Biochemist: What are the two sequences?

Structural biologist: The target is a DUF4279 domain-containing protein from Caryophanon tenue, possibly just one domain of it: MAQTTLYAYLQFRGNDDFPLEVVTERLGIEPTTTWKVGDRVREIMPLERFYTSWEYKVAKRETRYVEDVLQPIYDLFSTKATMICALKEELQMDVHIALVMEVEQGDMPGFEVTAAYSQFLSSIGASLDVDMYIYPFEEREMDA

The starting binder is a nanobody, numbered sequentially along its chain: EVQLVESGGGLVQAGGSLRLSCVASGIGARLNYAAWYRQPPGNERDWVATIDGRYTKYADSVKGRFTVSRDNAKNTLYLQMNSLEPEDTATYYCWDYDNDIWGQGTLVTVSS

A model of the two together, with the target as the first chain:
Amino acid sequence: MAQTTLYAYLQFRGNDDFPLEVVTERLGIEPTTTWKVGDRVREIMPLERFYTSWEYKVAKRETRYVEDVLQPIYDLFSTKATMICALKEELQMDVHIALVMEVEQGDMPGFEVTAAYSQFLSSIGASLDVDMYIYPFEEREMDA
Amino acid sequence: EVQLVESGGGLVQAGGSLRLSCVASGIGARLNYAAWYRQPPGNERDWVATIDGRYTKYADSVKGRFTVSRDNAKNTLYLQMNSLEPEDTATYYCWDYDNDIWGQGTLVTVSS
Repeated sequence: MAQTTLYAYLQFRGNDDFPLEVVTERLGIEPTTTWKVGDRVREIMPLERFYTSWEYKVAKRETRYVEDVLQPIYDLFSTKATMICALKEELQMDVHIALVMEVEQGDMPGFEVTAAYSQFLSSIGASLDVDMYIYPFEEREMDA
Repeated sequence: EVQLVESGGGLVQAGGSLRLSCVASGIGARLNYAAWYRQPPGNERDWVATIDGRYTKYADSVKGRFTVSRDNAKNTLYLQMNSLEPEDTATYYCWDYDNDIWGQGTLVTVSS
């Protein structure tokens, strides 16, 4: 039986080809994924990335507790707020945090934005984007 | 296995509107990074619009007339097509990045 899973990521995004290595060096944090505007998405598809991205993703976990995927982002980035604000200005990029919920069997996560997390988001000028994918219940075979 | 099914195509007069749906099904199905393409009769498949999380981009030929949107609770991608022109006649396909799959397509015919 499939279980509800969560993941989260912090993303810096810019419309221009900003220097991804500067973000890594200044923060001292390795991204999990990067791309540049114009990068091909697939070899056989004429589709290119339309923005440059530096992303740190907390891998998908079987959990209903949003803090399991949000806390690691807070732990890494909350002490970097001054540097993040400087980078946003220097490199003309935005930052947001995304929380993705893949809900199985109606097992909905509770969700609270703590005062500390709210202050963190504000300190870096980041939005929190919550994506919920609510999957149908698994079928049960029923005698007719 | 993830499958995509398009629907909502049909015959419409120029100036009319249609809304296409692309429903994703299967374990792990979601349409976070997805696109609409179209194939006019006798022509190659052309890109129409992309949605990547909350960000969208449109081909110049459809800007201002078409809108892509998503209902994650229903695992459905929409293409709202307004002010339809005969040149919009095509089979419309949805494509999902995560699974690199296409739907079977839905035919849109715009009559003059």

Biochemist: Where does it sit?

Structural biologist: On a face of strands and loops. Binder CDR1 lies by target Y7, E102, Y133 and Y135, and CDR2 by target R13, F50 and Y51. CDR3 and nearby framework residues cover the target's V41, R42, M45 and L47. Every structure and outcome here comes from a prediction model, not from laboratory measurement.

Biochemist: What do N32->T in CDR1 and Y97->T in CDR3 do?

Structural biologist: Predicted affinity is about unchanged, so the starting design stays. Binder N32 only grazes target D131 and Y133, whereas T32 hydrogen-bonds to Y133. T97 keeps the backbone hydrogen bond to target R42 but loses the ring's packing on V41 and R42. Gain and loss may cancel.

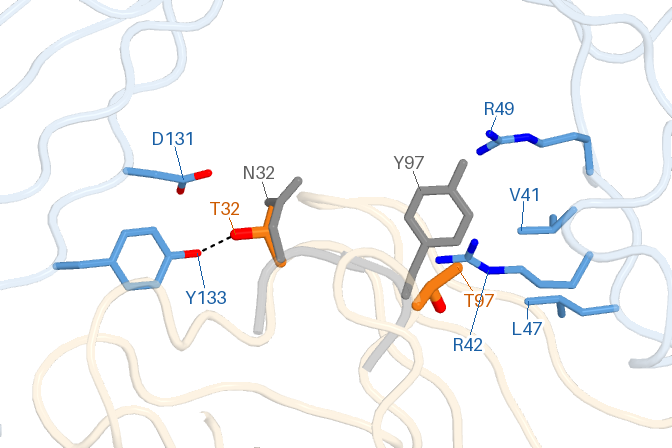
Y97->T and N32->T near target V41, R42 and Y133, with old side chains gray, new ones orange and target residues blue. Only one of the repeated predictions is pictured each time, with dashes for its possible hydrogen bonds; the description keeps to bonds found in a majority of the models.

Biochemist: How about N32->Y, Y33->Q, W95->L and Y97->Q?

Structural biologist: Predicted binding is weaker, and the model cannot place the binder reliably. Binder Y33, W95 and Y97 normally cover the target loop around V41 and R42. Removing these rings together plausibly strips away too much packing, though no single edit can be blamed.

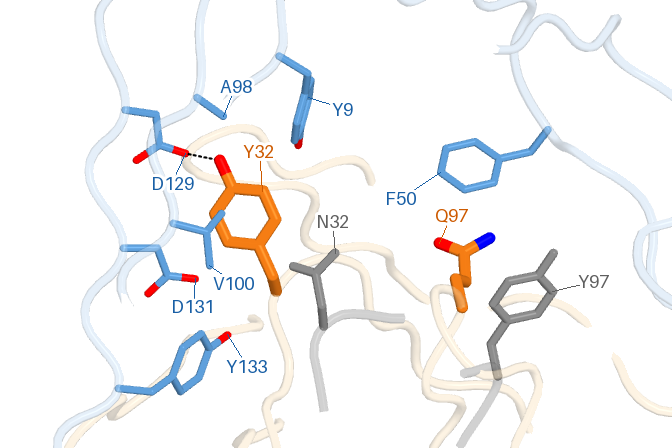
N32->Y and Y97->Q, with target Y9, F50, D131 and Y133.

Biochemist: And R30->I, R54->Y, Y55->F and D100->S?

Structural biologist: A predicted loss, with an uncertain pose. Binder R30 in CDR1 ordinarily forms a salt bridge with target E102 and a hydrogen bond to Y7, which an isoleucine side chain cannot do. The other edits disturb hydrogen bonds to target S127 and R13 and packing on R42, so the cause is unresolved.

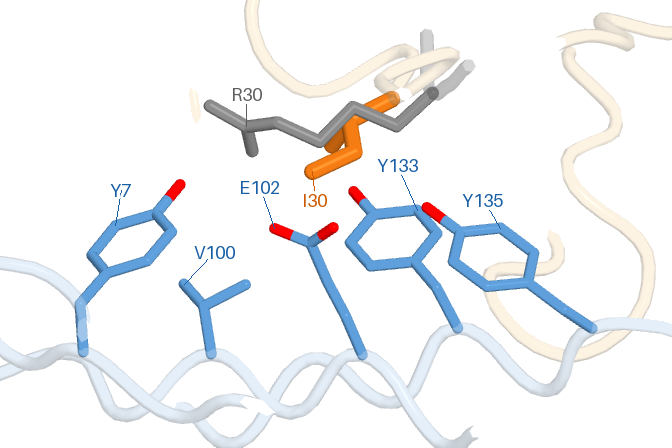
R30->I beside target Y7, E102 and Y133.

Biochemist: What happens with R54->A and W95->I?

Structural biologist: Predicted affinity falls, and no dependable pose emerges. Alanine cannot reproduce binder R54's hydrogen bond to target S127. In CDR3, W95 spreads its broad ring across target R42, M45 and L47, and isoleucine is probably too small to replace it.

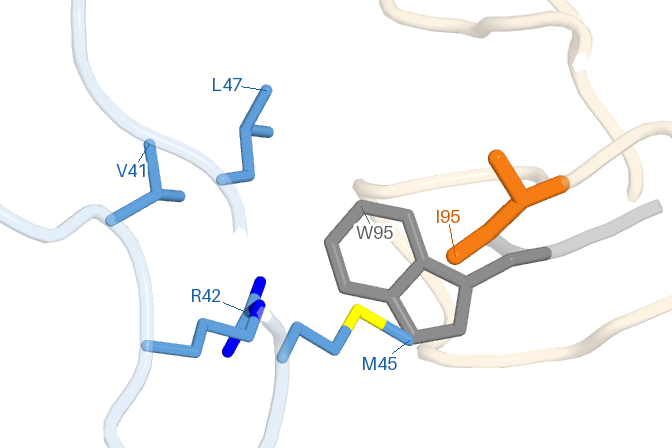
W95->I among target V41, R42, M45 and L47.

Biochemist: What about A29->M with Y97->F?

Structural biologist: The pair is predicted to be tolerated, without displacing the starting design. In CDR1, M29 merely brushes target Y135, losing A29's backbone hydrogen bond. Binder F97 keeps the packing on target V41 and R42 and the backbone bond to R42, so the tyrosine hydroxyl looks dispensable.

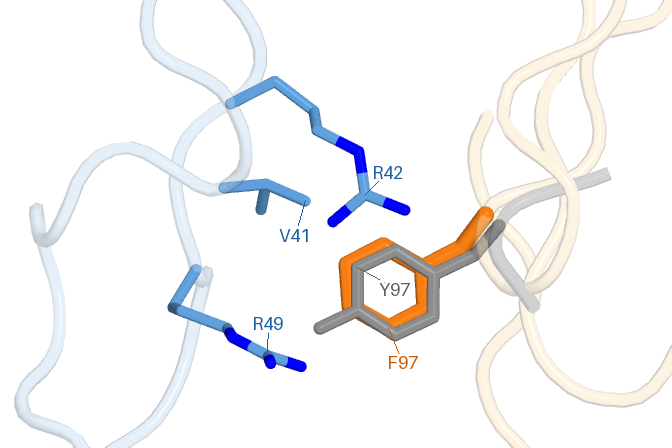
Y97->F beside target V41, R42 and R49.

Biochemist: How do R54->N and Y55->K in CDR2 fare?

Structural biologist: Predicted affinity rises sharply, making this the best design so far. Binder position 54 trades its hydrogen bond to target S127 for one to R13, the partner Y55 used to have. K55 still packs on target R13 and F50 and adds Y51, while binder D52 gains a salt bridge with target R49. Lysine near R13 should be repulsive, so I infer that the rearranged loop more than compensates. Neither edit can take the credit alone.

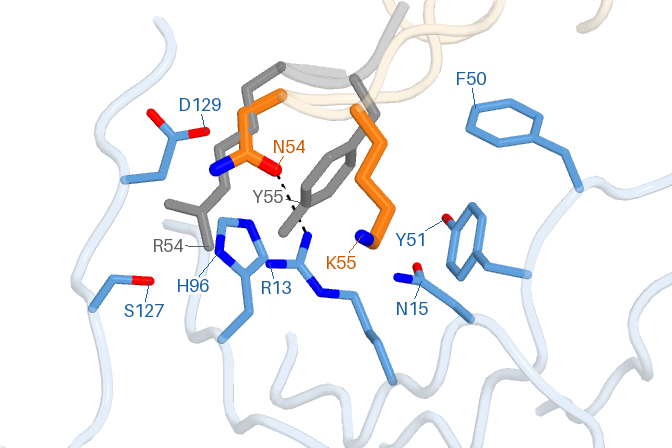
Y55->K and R54->N near target R13, F50, Y51 and S127.

Biochemist: From that design, what do T50->F and K55->T do?

Structural biologist: They are predicted to weaken binding greatly, and the pose becomes unreliable. Binder T50 in CDR2 already rests against the target's F50, so a ring may crowd it. Threonine at 55 probably lacks the reach to lie along target R13, F50 and Y51.

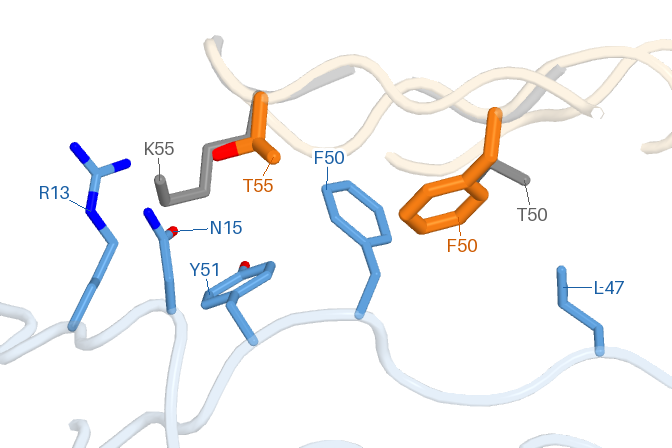
K55->T and T50->F laid onto the earlier design's pose, near target R13, F50 and Y51.

Biochemist: And Y33->S with D52->G?

Structural biologist: A large predicted loss, with no trustworthy placement. Binder Y33 in CDR1 normally packs on target V41 and R49. D52 pairs with R49's charge, packs on target F50 and Y51, and hydrogen-bonds to Y51. Serine and glycine probably leave much of that surface unattended.

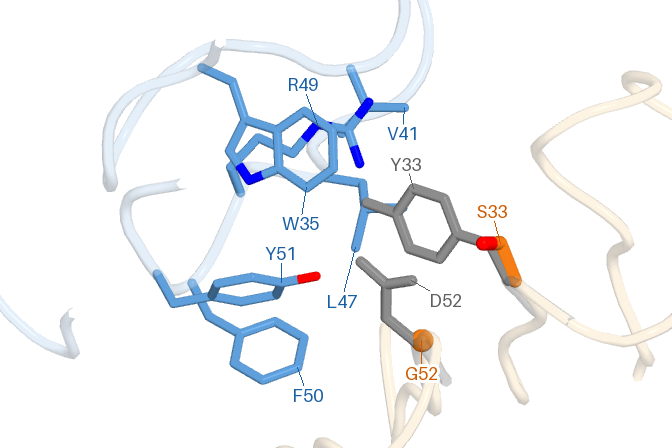
D52->G and Y33->S laid onto the earlier design's pose, near target V41, R49 and Y51.

Biochemist: What comes of L31->P and K57->S?

Structural biologist: Predicted binding is much weaker, and the model settles on no pose. Binder L31 hardly meets target Y133, but proline could distort the CDR1 backbone. In CDR2, serine lacks the long chain that K57 lays against target F50. Either could matter.

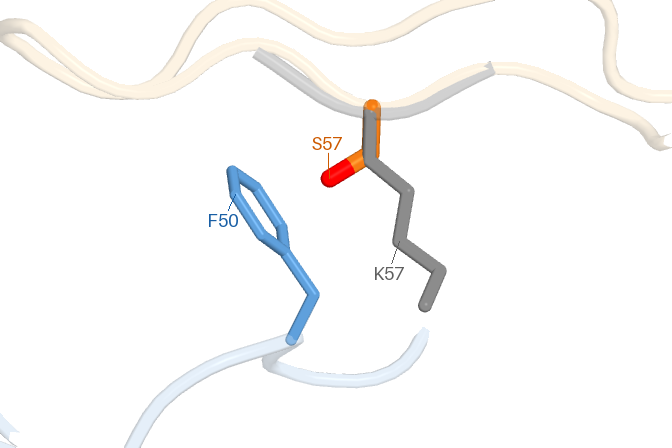
K57->S laid onto the earlier design's pose, beside target F50.

Biochemist: How about D52->F and K55->R?

Structural biologist: These are predicted to be severely damaging, again without a reliable pose. Phenylalanine can supply neither binder D52's salt bridge to target R49 nor its hydrogen bond to Y51. Arginine at 55 keeps the positive charge but may fit poorly beside target R13.

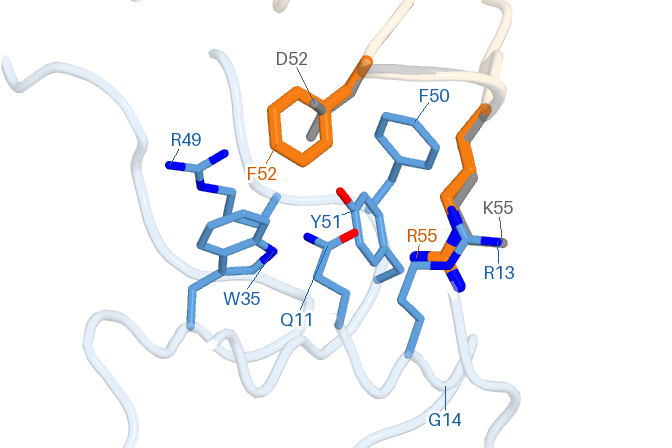
D52->F and K55->R laid onto the earlier design's pose, near target R13, R49 and Y51.

Biochemist: What about T50->H with W95->I?

Structural biologist: Predicted affinity falls steeply, and the binder's position is uncertain. Histidine brings a polar ring up against target F50, while isoleucine shrinks the cover over target R42, M45 and L47. W95->I has now lost with different partners, which casts suspicion on it without isolating it.

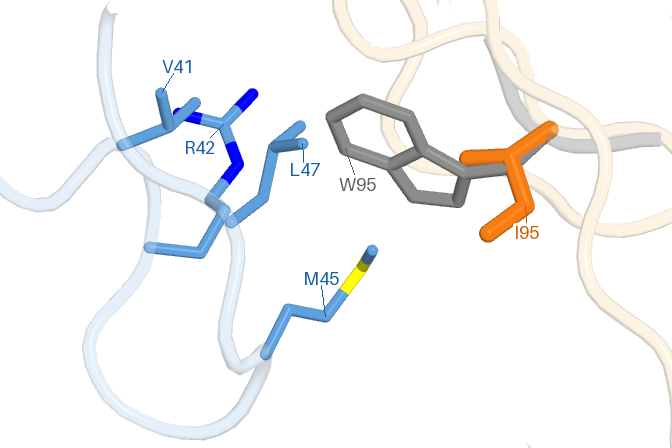
W95->I laid onto the earlier design's pose, among target V41, R42, M45 and L47.

Biochemist: What do G53->R and T56->M in CDR2 do?

Structural biologist: They bring a predicted gain and join the best design so far. Binder G53 has no consistent target contact. R53 reaches the strands, packing on and hydrogen-bonding to target Y9 and forming a salt bridge with E55. Position 56 only skims target F50 either way, so arginine is the likelier contributor, although the edits come together.

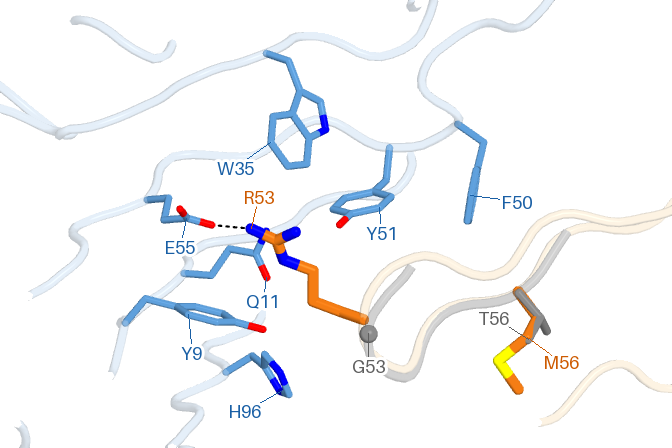
G53->R and T56->M near target Y9, F50 and E55.

Biochemist: On that background, how do G28->R and Y97->R fare?

Structural biologist: Predicted binding is weaker. In CDR1, R28 adds salt bridges to target E104 and E138 and packs on Y135, which G28 only grazes. But binder A29 loses its backbone bond to Y135, and D100 its packing on target R42. R97 keeps its V41 packing and backbone bond to R42, while bringing positive charge near target R42 and R49. New salt bridges do not guarantee a net gain.

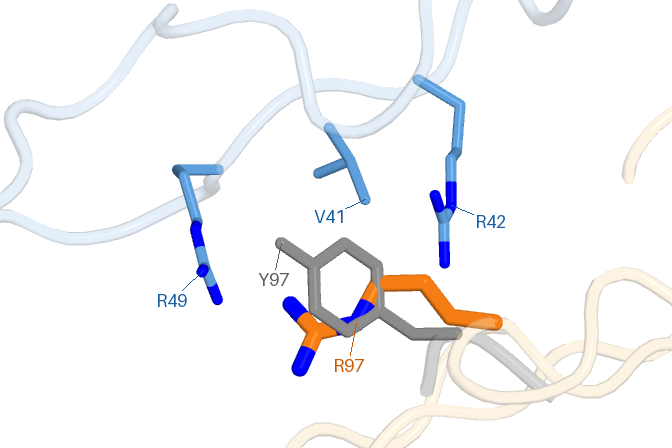
Y97->R beside target V41, R42 and R49.

Biochemist: And L31->F with K57->M?

Structural biologist: Predicted affinity falls. Binder F31 gains a backbone hydrogen bond to target Y133, and M57 packs on target F50 just as lysine does. These contacts do not explain the loss.

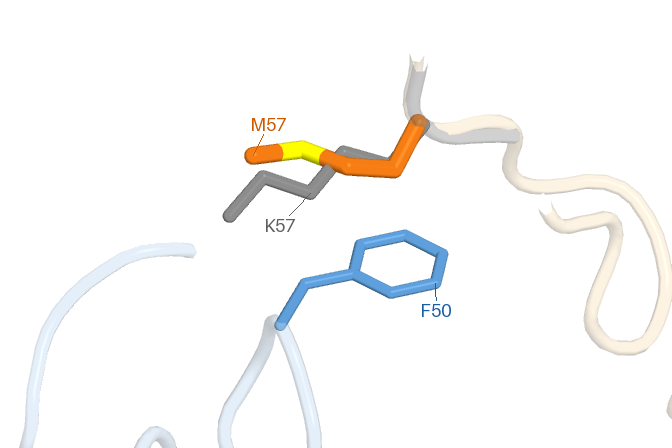
K57->M beside target F50.

Biochemist: What happens with G28->D, Y33->F, K55->Y and M56->T?

Structural biologist: The set is predicted to weaken binding. Binder D28 puts a negative charge near target E102, a plausible cost. F33 keeps target V41 and adds L47, while position 56 remains peripheral. Y55 packs on target R13, F50 and Y51 without lysine's charge repulsion, yet that relief does not rescue the design.

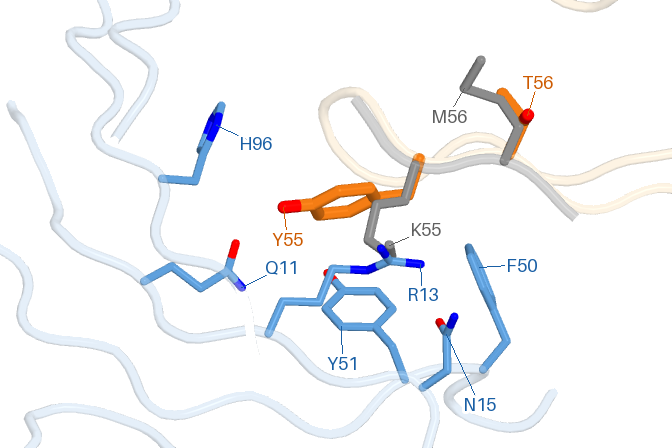
K55->Y and M56->T near target R13, F50 and Y51.

Biochemist: How about N32->T, Y33->F, T50->V and Y97->R?

Structural biologist: Predicted binding is much stronger, and this becomes the best design so far. Binder T32 hydrogen-bonds to target Y133. F33 and V50 each shed a hydroxyl and add packing on target L47, while keeping V41 and F50 respectively. In the framework, binder W47 packs on L47, R45 packs on target M45, and Y37 hydrogen-bonds to M45's backbone.

There are costs: binder W95 leaves M45, and R97, though still on V41, loses the R42 contacts and sits near the like-charged target R49. Better nonpolar coverage of L47 may drive the gain, but T32, F33 and R97 have all appeared in neutral or losing designs, so the credit belongs to the combination.

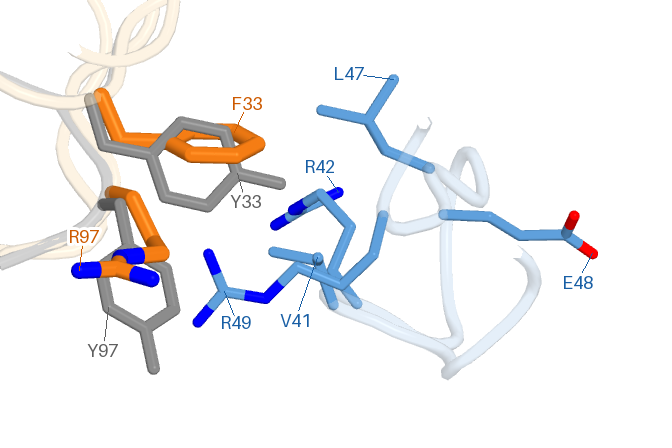
Y33->F and Y97->R near target V41, R42, L47 and R49.

Biochemist: From there, what do L31->F and K57->I do?

Structural biologist: They cause a large predicted loss and leave no convincing pose. Branched isoleucine may lie against target F50 less well than binder K57, or a ring at 31 may disturb CDR1 near target Y133. These positions only ever change together, so their effects cannot be separated.

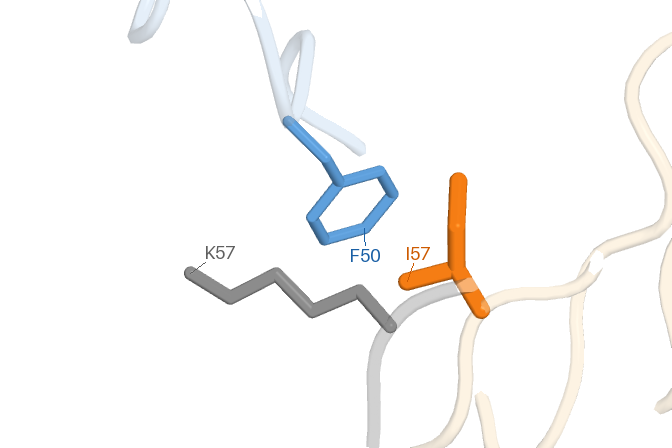
K57->I beside target F50.

Biochemist: Which design is best overall?

Structural biologist: The one carrying N32->T, Y33->F, T50->V, G53->R, R54->N, Y55->K, T56->M and Y97->R. Its predicted binding is much stronger than the starting design's, and its modelled interface is confident: EVQLVESGGGLVQAGGSLRLSCVASGIGARLTFAAWYRQPPGNERDWVAVIDRNKMKYADSVKGRFTVSRDNAKNTLYLQMNSLEPEDTATYYCWDRDNDIWGQGTLVTVSS

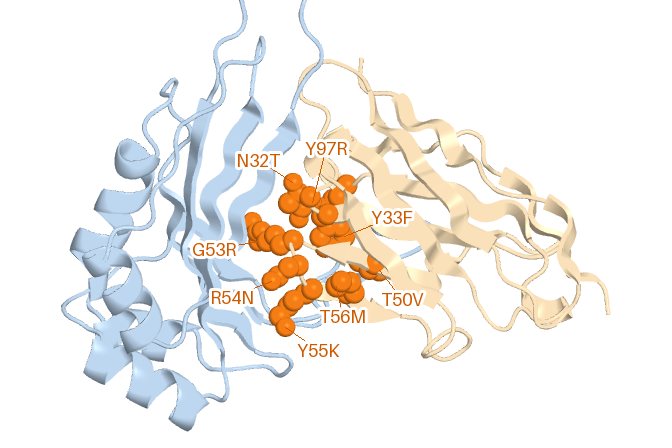
The whole final complex, with the target pale blue, the binder pale orange and side chains that differ from the start as orange spheres.

Biochemist: So what does this target want from a binder?

Structural biologist: The predictions favor nonpolar cover over the target's V41, M45 and L47, supplied by binder F33, V50, W95 and the framework aromatics. Around target F50 and Y51, they favor a compact side chain at binder 50 and long lysines at 55 and 57.

Polar partners surround that packing. Binder D52 pairs with target R49, R53 with Y9 and E55, and N54 with R13. In CDR1, R30 meets target Y7 and E102, and T32 hydrogen-bonds to Y133. Binder 97 is more permissive, accepting quite different side chains depending on its companions.

The predictions disfavor designs that shrink W95, remove D52's acid, put a ring at 50, alter L31 and K57 together, or place an acid near target E102. Since these edits always come in groups, each preference is an inference rather than an isolated effect.